The surface this binder covers is a largely acidic patch on an ADF-H domain-containing protein from Chytridiomycetes. A helix and the loop after it present aspartates and glutamates, while neighbouring strands and their connecting loop mix further acids with lysines, a valine and a proline.

The target sequence: MANNTCDIDNGVLESFKKFRFRKAKSNAALVLKIDPKQLMIVEDETHENVTIDDLASELPDTSPRYIVLSYENKHDDGRVSYPLVGLFYCPDGSSDQSRMLYASAKSYVFQKADISGKIYDLNEAEELTDSWLAERLKGSSTRP

The starting binder, an antibody Fv: VH: QITLKESGPTLVKPTQTLTLTCTVSGFSRRHVRIHWIRQPPGKALEWLGVIRARDKTDYNAAFMSRLTITKDNSKNQVVLTMNNMDPVDTATYYCARSQGGAKTLDYWGQGTLVTVSS VL: DIQMTQSPSSLSASVGDRVTITCKASQDIRWELAWYQQKPGKAPKLLIYDAFGLATGVPDRFSGSGYGTDFTFTISSLQPEDIATYFCQQAYNYPWTFGQGTKLEIK

Predicted structure:
Amino acid sequence: MANNTCDIDNGVLESFKKFRFRKAKSNAALVLKIDPKQLMIVEDETHENVTIDDLASELPDTSPRYIVLSYENKHDDGRVSYPLVGLFYCPDGSSDQSRMLYASAKSYVFQKADISGKIYDLNEAEELTDSWLAERLKGSSTRP
Amino acid sequence: QITLKESGPTLVKPTQTLTLTCTVSGFSRRHVRIHWIRQPPGKALEWLGVIRARDKTDYNAAFMSRLTITKDNSKNQVVLTMNNMDPVDTATYYCARSQGGAKTLDYWGQGTLVTVSS
Amino acid sequence: DIQMTQSPSSLSASVGDRVTITCKASQDIRWELAWYQQKPGKAPKLLIYDAFGLATGVPDRFSGSGYGTDFTFTISSLQPEDIATYFCQQAYNYPWTFGQGTKLEIK
């Protein structure tokens, strides 16, 4: 079932591969947006070695984003892992048309990023914190 | 009430350093970027640079060797420093904001005219 | 750097006229273009974002269109208070760059 509202730019598909095979031991974020005329998912910005607080400060109040996050997850038992996390950022300040468009492509984007179990929604940039992520990741322990 | 206001000297001698202050209010700087832009008399606007969260900056390459933008969060101020001023740097200087990853300058200060003259 | 070229450089029109200003980018900037109004002695005011989006509080007689390299700004029915200089700005890459402006006068 591949009836998709939006296509994904080839550059974004290449960036998904880079994130999937990333070896660095720090946070990195791929921020994506939709070209509203071509109905194409394109790269907005990529952040290397970014804190969650700084990433949150970069999210606009008036338009949605998809985020593929390689997250430095420090577990209670001292282990550190780097799961890929999908974030669907959809702020209340977005137009109804924009919110509907981004919602329609959400599953396809994260499917192509090979993210299935760690996809979380945000309505405000302030929700995006390390504690918020850690709590969500405790509930989604899975094996490859 | 979102406001930005530029302040600083209006006359600078050649080779001197210009320091301008942008005082901001009515919004959280956490989700905004503060830009400096100038307009030479009768000419197009020129983007100088931007400062964002954790004092990360991007500068126009044409000015970056002599340009510094910093924040003073205790005073809600963003500071532009430009070394080695020349008469061609005479312009109205503006600070303006953009929201996070949004790519528009939605609020501007009134601007301040800086004259560089012997 | 991306150059932004506006046409025309100046324009005279009567109240009620439809006014059209164009802006051309030296490379593809997708939809990432804004239009500003600047009155003498005043700071610029954002009118249009993302080539076509109307900024908050801006009258709907103002509109924008375009994609790629060619963009158009329109005032559907010119009002006396619309006397100003209008300019475009690309926001695709730093440094952000501006058109040289179009001075609009009322006959």

Every structure and binding outcome here is a computational prediction, and none comes from an assay. Numbering runs sequentially along each chain, without an antibody scheme. Binder residues are marked heavy-chain or light-chain, and the rest are the target's. Each variant is built on the working design, the best so far, and compared with it.

Would a variant with light-chain Arg30 to Leu and light-chain Phe52 to Tyr bind less well than the starting design? Yes, it is predicted to bind far less well. The leucine removes a positive charge from beside the target's Lys33 but only grazes Asp35, and the tyrosine gives up the phenylalanine's packing against Pro36. Lost packing may outweigh any relief from repulsion, though the substitutions cannot be judged separately. We keep the starting design.

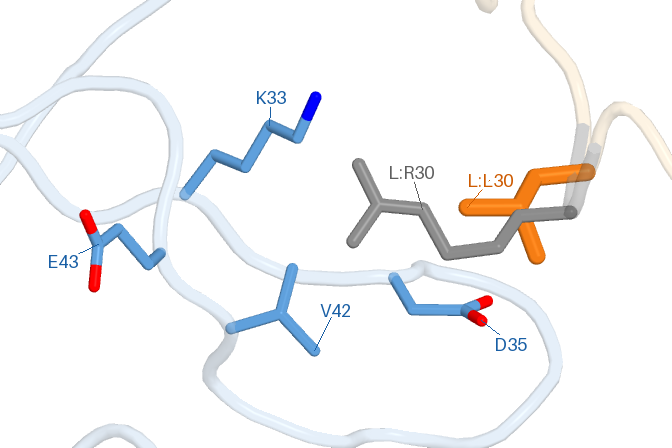
Light-chain Arg30 to Leu, with the old side chain gray, the new one orange, and target Lys33, Asp35, Val42 and Glu43 blue. In every panel, a dashed line is a polar contact in that particular model; some don't hold up in repeat predictions, and the text doesn't count them.

Do heavy-chain Gln99 to Tyr, heavy-chain Lys103 to Thr and light-chain Phe52 to His strengthen the hold on the target? No, predicted binding gets weaker. The tyrosine keeps the glutamine's contact with Asp61, adds a hydrogen bond there and reaches Pro60. However, the threonine loses the lysine's salt bridge to Asp44, along with its unfavorable closeness to Lys33, and the histidine lets go of Pro36. The losses seem to dominate, and nothing is kept.

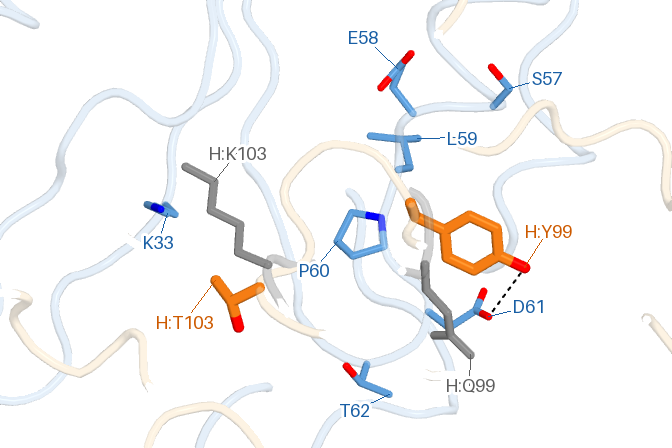
Heavy-chain Gln99 to Tyr and Lys103 to Thr, with target Lys33, Glu58, Pro60 and Asp61.

Do heavy-chain Arg33 to His and Arg52 to Ser cost us anything? Yes, modelled binding declines. The first arginine pairs with Glu45 and Glu58, and the second with Glu45. The histidine merely brushes Ser57 and Glu58, and the serine finds no lasting partner. Shorter, largely neutral side chains probably serve this acidic cluster poorly when introduced together, so both arginines stay.

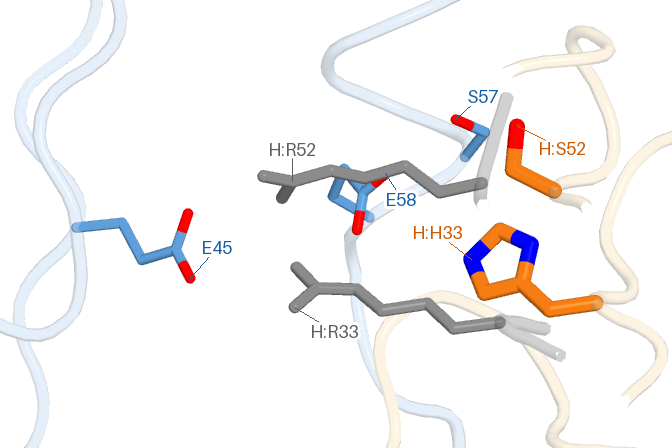
Heavy-chain Arg33 to His and Arg52 to Ser, with target Glu45, Ser57 and Glu58.

Suppose a colleague expects heavy-chain His31 to Arg and Ala102 to Glu to weaken binding: would you agree? The prediction is that this variant binds more strongly. Like the histidine, the arginine rests on Ser57, but it also hydrogen-bonds to the Leu59 backbone and forms a salt bridge with Asp61. The glutamate lies against Pro60, which the alanine hardly reaches, and hydrogen-bonds to Thr62. Either longer side chain could help by engaging this loop, and both enter the working design.

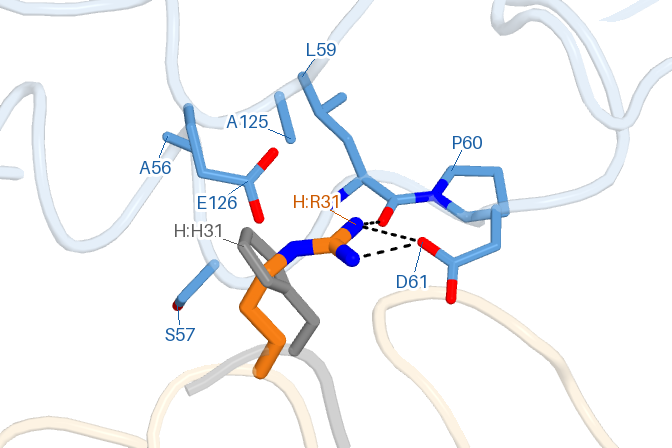
Heavy-chain His31 to Arg, with target Ser57, Leu59, Pro60 and Asp61.

What verdict describes the predicted effect of heavy-chain Arg30 to Tyr, Gly100 to Arg and Gly101 to Asn? Decline. The tyrosine loses an already faint contact with Asp53 and Ser57. The new arginine, replacing a scarcely engaged glycine, reaches Asp61, Glu126 and the Leu59 backbone, while the asparagine trades a backbone hydrogen bond with Glu58 for a bond to Asp44. Meanwhile heavy-chain Arg31 releases Leu59, though it gains Glu126, and heavy-chain Gln99 releases Asp61. The added arginine may be competing with its neighbours. We set this variant aside.

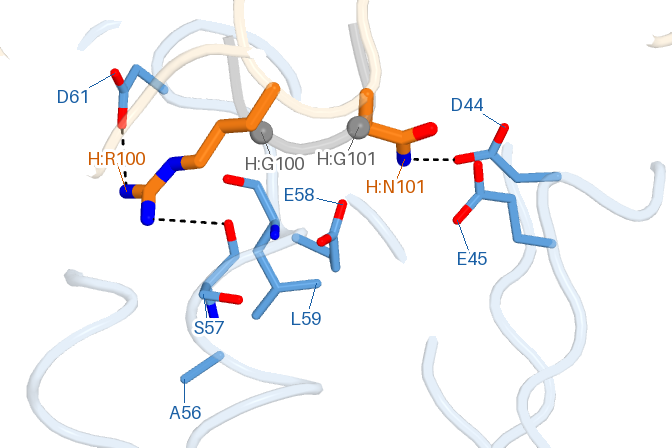
Heavy-chain Gly100 to Arg and Gly101 to Asn, with target Asp44, Glu58, Leu59 and Asp61.

Does binding rise after light-chain Trp31 to Tyr? Yes, computed binding rises. The tryptophan, in CDR-L1, spreads over Lys33, Asp35, Pro36 and Val42, whereas the tyrosine covers only Asp35 and Pro36. An aromatic ring remains against the proline, but the contacts do not explain why the smaller one does better. The tyrosine joins the working design.

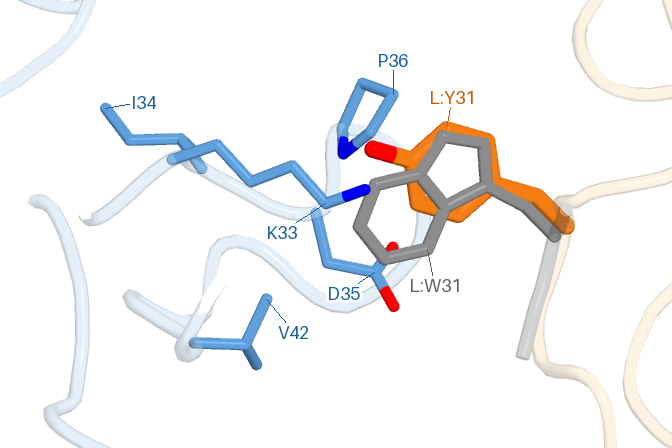
Light-chain Trp31 to Tyr, with target Lys33, Asp35, Pro36 and Val42.

Would a variant with heavy-chain Arg31 to Asn and light-chain Arg30 to Trp bind less well than the working design? Yes, by a wide margin in the prediction. Beforehand, the heavy-chain arginine holds Ser57, Leu59 and Asp61, and the light-chain arginine leans on Val42. The variant cannot be placed reliably on the target, so we have no new contacts to read. Removing the charge that faces Asp61 is a plausible cause, but the bulky tryptophan may contribute. Neither is kept.

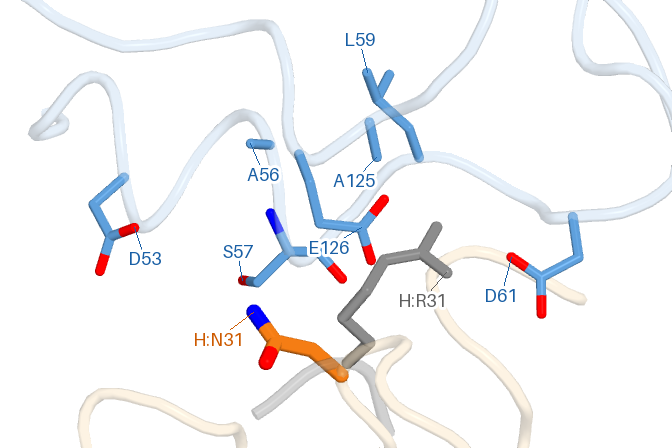
Heavy-chain Arg31 to Asn, laid onto the earlier design's pose, with target Ser57, Leu59 and Asp61.

Do heavy-chain Arg52 to His and light-chain Glu32 to Phe tighten the binder's grip? No, it is predicted to loosen greatly. The arginine's salt bridges to Glu45 and Glu58 give way to a glancing touch on Glu58. The phenylalanine makes no stable contact where the glutamate pairs with Lys33. Heavy-chain Gln99 also loses Asp61, and heavy-chain Glu102 loses Thr62. Removing complementary charges from both chains likely does the damage, and the working design stands.

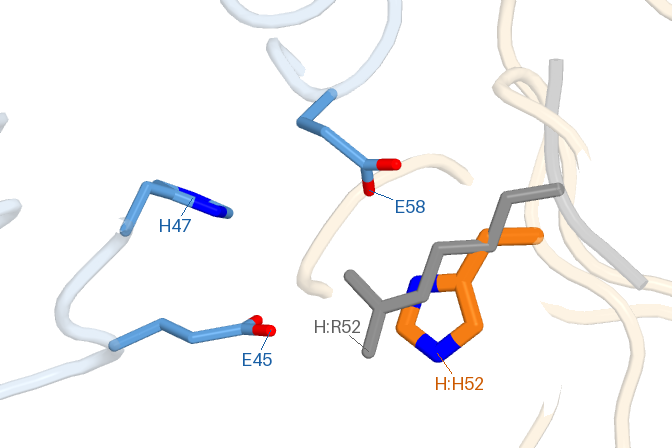
Heavy-chain Arg52 to His, with target Glu45, His47 and Glu58.

Is there a price for combining heavy-chain Arg30 to His, heavy-chain Arg31 to Tyr and light-chain Tyr31 to Ser? Yes, a large loss of predicted binding. These substitutions remove the charges that pair with Asp53 and Asp61, as well as the ring on Asp35 and Pro36. No trustworthy bound arrangement emerges, so the blame cannot be divided, although both variants with this difficulty replace heavy-chain Arg31. We carry nothing forward.

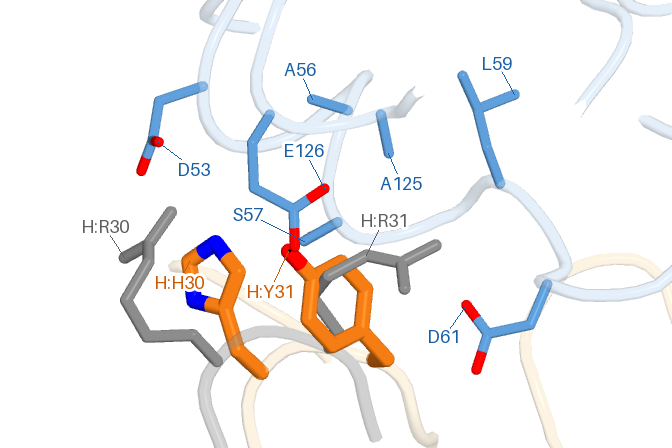
Heavy-chain Arg31 to Tyr and Arg30 to His, with target Asp53, Ser57, Leu59 and Asp61.

Is our colleague justified in expecting poorer binding from heavy-chain Arg33 to Lys, Arg54 to Glu and Gly100 to Arg? Yes, the prediction agrees. The lysine keeps Glu58 but not Glu45. The glutamate hydrogen-bonds to Ser57, yet replaces a salt bridge to Asp54 with a negative charge near Asp54 and Glu58. The new arginine again reaches Leu59, Asp61 and Glu126. The binder shifts, with heavy-chain Lys56 picking up Asp54, heavy-chain Arg31 leaving Ser57 and Leu59, and heavy-chain Arg52 leaving Glu45. Repulsion and crowding may both be involved, and the variant is dropped.

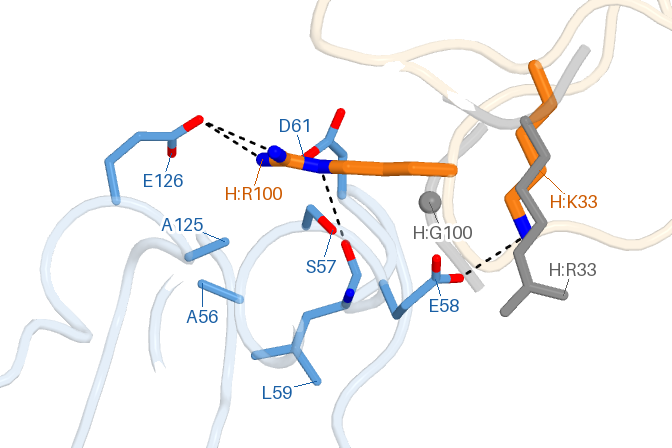
Heavy-chain Gly100 to Arg and Arg33 to Lys, with target Glu58, Leu59, Asp61 and Glu126.

What is the computed consequence of heavy-chain Gly101 to Glu? Weakening. This CDR-H3 position keeps its backbone hydrogen bond with Glu58, and the new side chain adds packing on Val31 and a hydrogen bond to His47. But it also presses a carboxylate among Asp44, Glu45 and Glu58, and heavy-chain Arg52 loses its bridge to Glu58. Repulsion probably outweighs the extra contact, so the glycine remains.

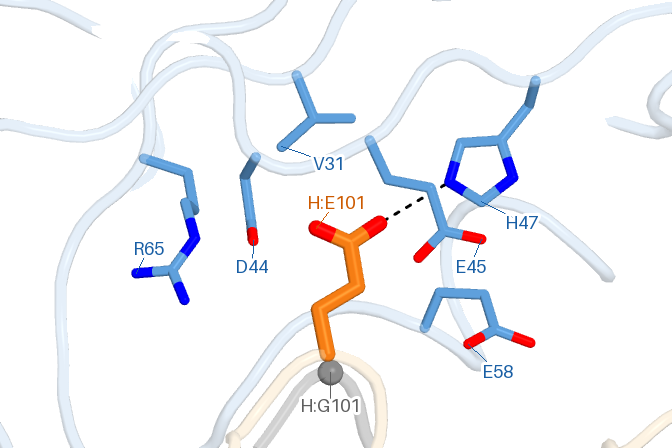
Heavy-chain Gly101 to Glu, with target Val31, Asp44, Glu45, His47 and Glu58.

Does binding go up with heavy-chain Arg52 to Leu? No, it stays about flat in the model. The salt bridges to Glu45 and Glu58 disappear, and the leucine simply rests against Glu58. The charge here seems dispensable, perhaps because heavy-chain Arg33 serves the same acids. That casts suspicion on the substitutions that accompany serine and histidine at this position, though neither of those side chains packs as leucine does. The working design keeps its arginine.

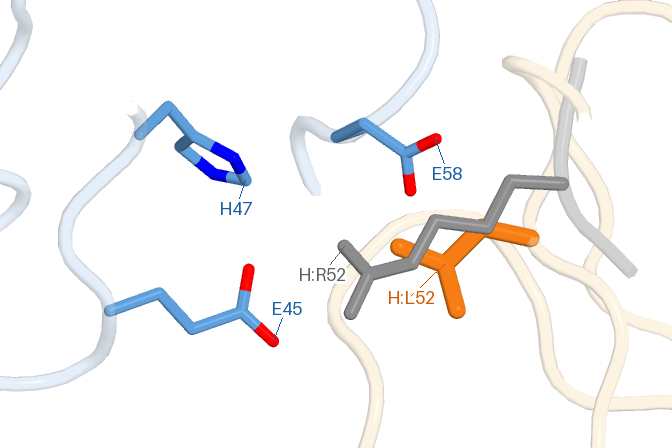
Heavy-chain Arg52 to Leu, with target Glu45, His47 and Glu58.

Would heavy-chain Arg31 to Tyr, Arg54 to Lys and Gly100 to Lys make a poorer binder than the working design? Yes, it is expected to bind less well. The tyrosine abandons Ser57, Leu59 and Asp61 and only skims Glu126. The first lysine moves a salt bridge from Asp54 to Asp53, and the second, unlike the glycine, pairs with Asp61. Heavy-chain Gln99 and Glu102 come away from target Asp61 and Pro60, respectively. A charge supplied from elsewhere apparently fails to restore this network, and we pass on the variant.

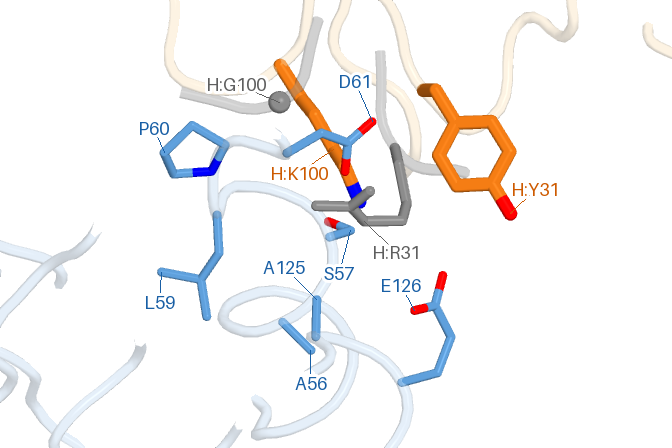
Heavy-chain Arg31 to Tyr and Gly100 to Lys, with target Ser57, Leu59, Asp61 and Glu126.

Does heavy-chain Arg30 to Lys give a firmer hold? No, predicted binding stays roughly where it is. The arginine forms a salt bridge with Asp53, while the lysine just brushes Ser57. That bridge comes and goes even among designs that have the arginine, which suggests it contributes little. The working design is unchanged.

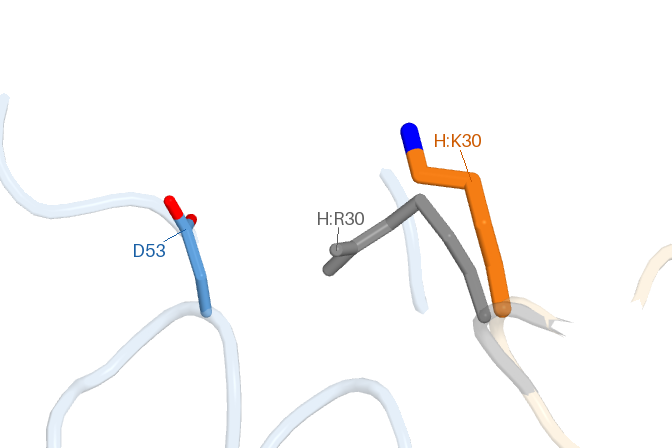
Heavy-chain Arg30 to Lys, with target Asp53.

Do heavy-chain Arg54 to Met, light-chain Tyr31 to Trp and light-chain Tyr94 to Pro cost us anything? No, the variant gains predicted binding. The methionine gives up the salt bridge to Asp54 and lies along the helix at Asp53, Asp54 and Ser57. The tryptophan recovers Lys33 and Val42, while light-chain position 94 has no persistent contact before or after. Heavy-chain Arg31 adds Ala125 and heavy-chain Gln99 adds Leu59 and Pro60, although heavy-chain Glu102 loses Thr62. Broader packing may explain the gain, but no substitution can be singled out, particularly since tyrosine beats tryptophan when tested alone. All three are kept.

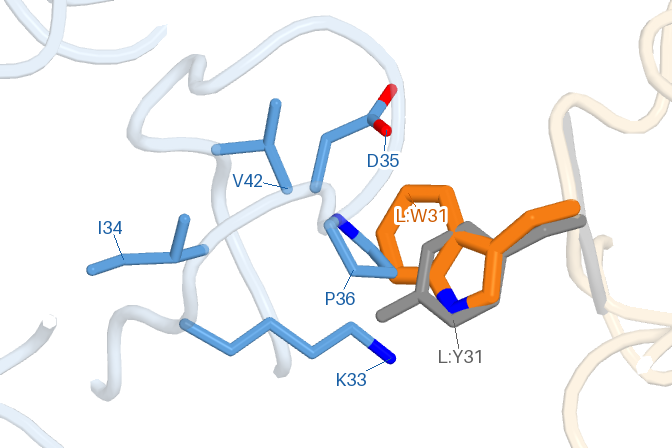
Light-chain Tyr31 to Trp, with target Lys33, Asp35, Pro36 and Val42.

This variant is the best overall and is predicted to bind far better than the start. It differs by heavy-chain His31 to Arg, Arg54 to Met and Ala102 to Glu, and by light-chain Tyr94 to Pro.

Its sequence: VH: QITLKESGPTLVKPTQTLTLTCTVSGFSRRRVRIHWIRQPPGKALEWLGVIRAMDKTDYNAAFMSRLTITKDNSKNQVVLTMNNMDPVDTATYYCARSQGGEKTLDYWGQGTLVTVSS VL: DIQMTQSPSSLSASVGDRVTITCKASQDIRWELAWYQQKPGKAPKLLIYDAFGLATGVPDRFSGSGYGTDFTFTISSLQPEDIATYFCQQAYNPPWTFGQGTKLEIK

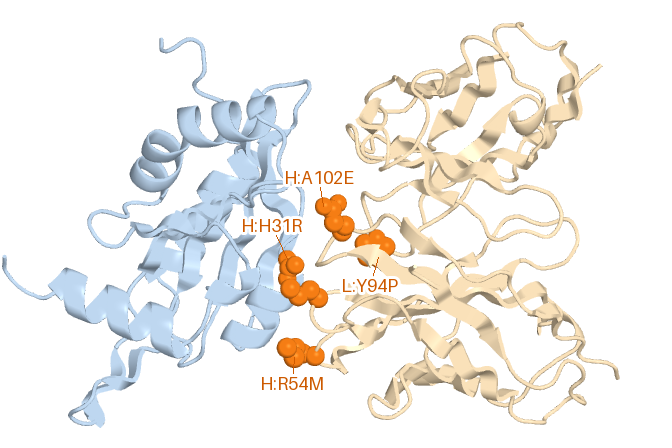
The final complex, with the target pale blue, the binder pale orange, and side chains that differ from the start as orange spheres.

What, then, does this target want? The predictions favor well-placed positive charge, with heavy-chain Arg31 reaching Asp61 and the Leu59 backbone, and heavy-chain Arg33 facing Glu45 and Glu58. Heavy-chain Gln99 and Glu102 support them along the target's Pro60 loop. On the neighbouring surface, the favored designs have an acid at light-chain position 32 for Lys33, an aromatic ring at light-chain position 31 and light-chain Phe52 against Pro36, and the untested light-chain Tyr67 on Asp35. Many of these preferences are inferred from combined substitutions.

Not every salt bridge appears necessary: heavy-chain position 30 accepts lysine, position 52 accepts leucine, and position 54 carries methionine in the best design. The predictions argue against putting acids at heavy-chain positions 101 and probably 54, or stripping several complementary charges at once. They also favor leaving glycine at heavy-chain position 100, since every variant with a long basic side chain there gains salt bridges at that spot, loses neighbouring contacts and fares worse.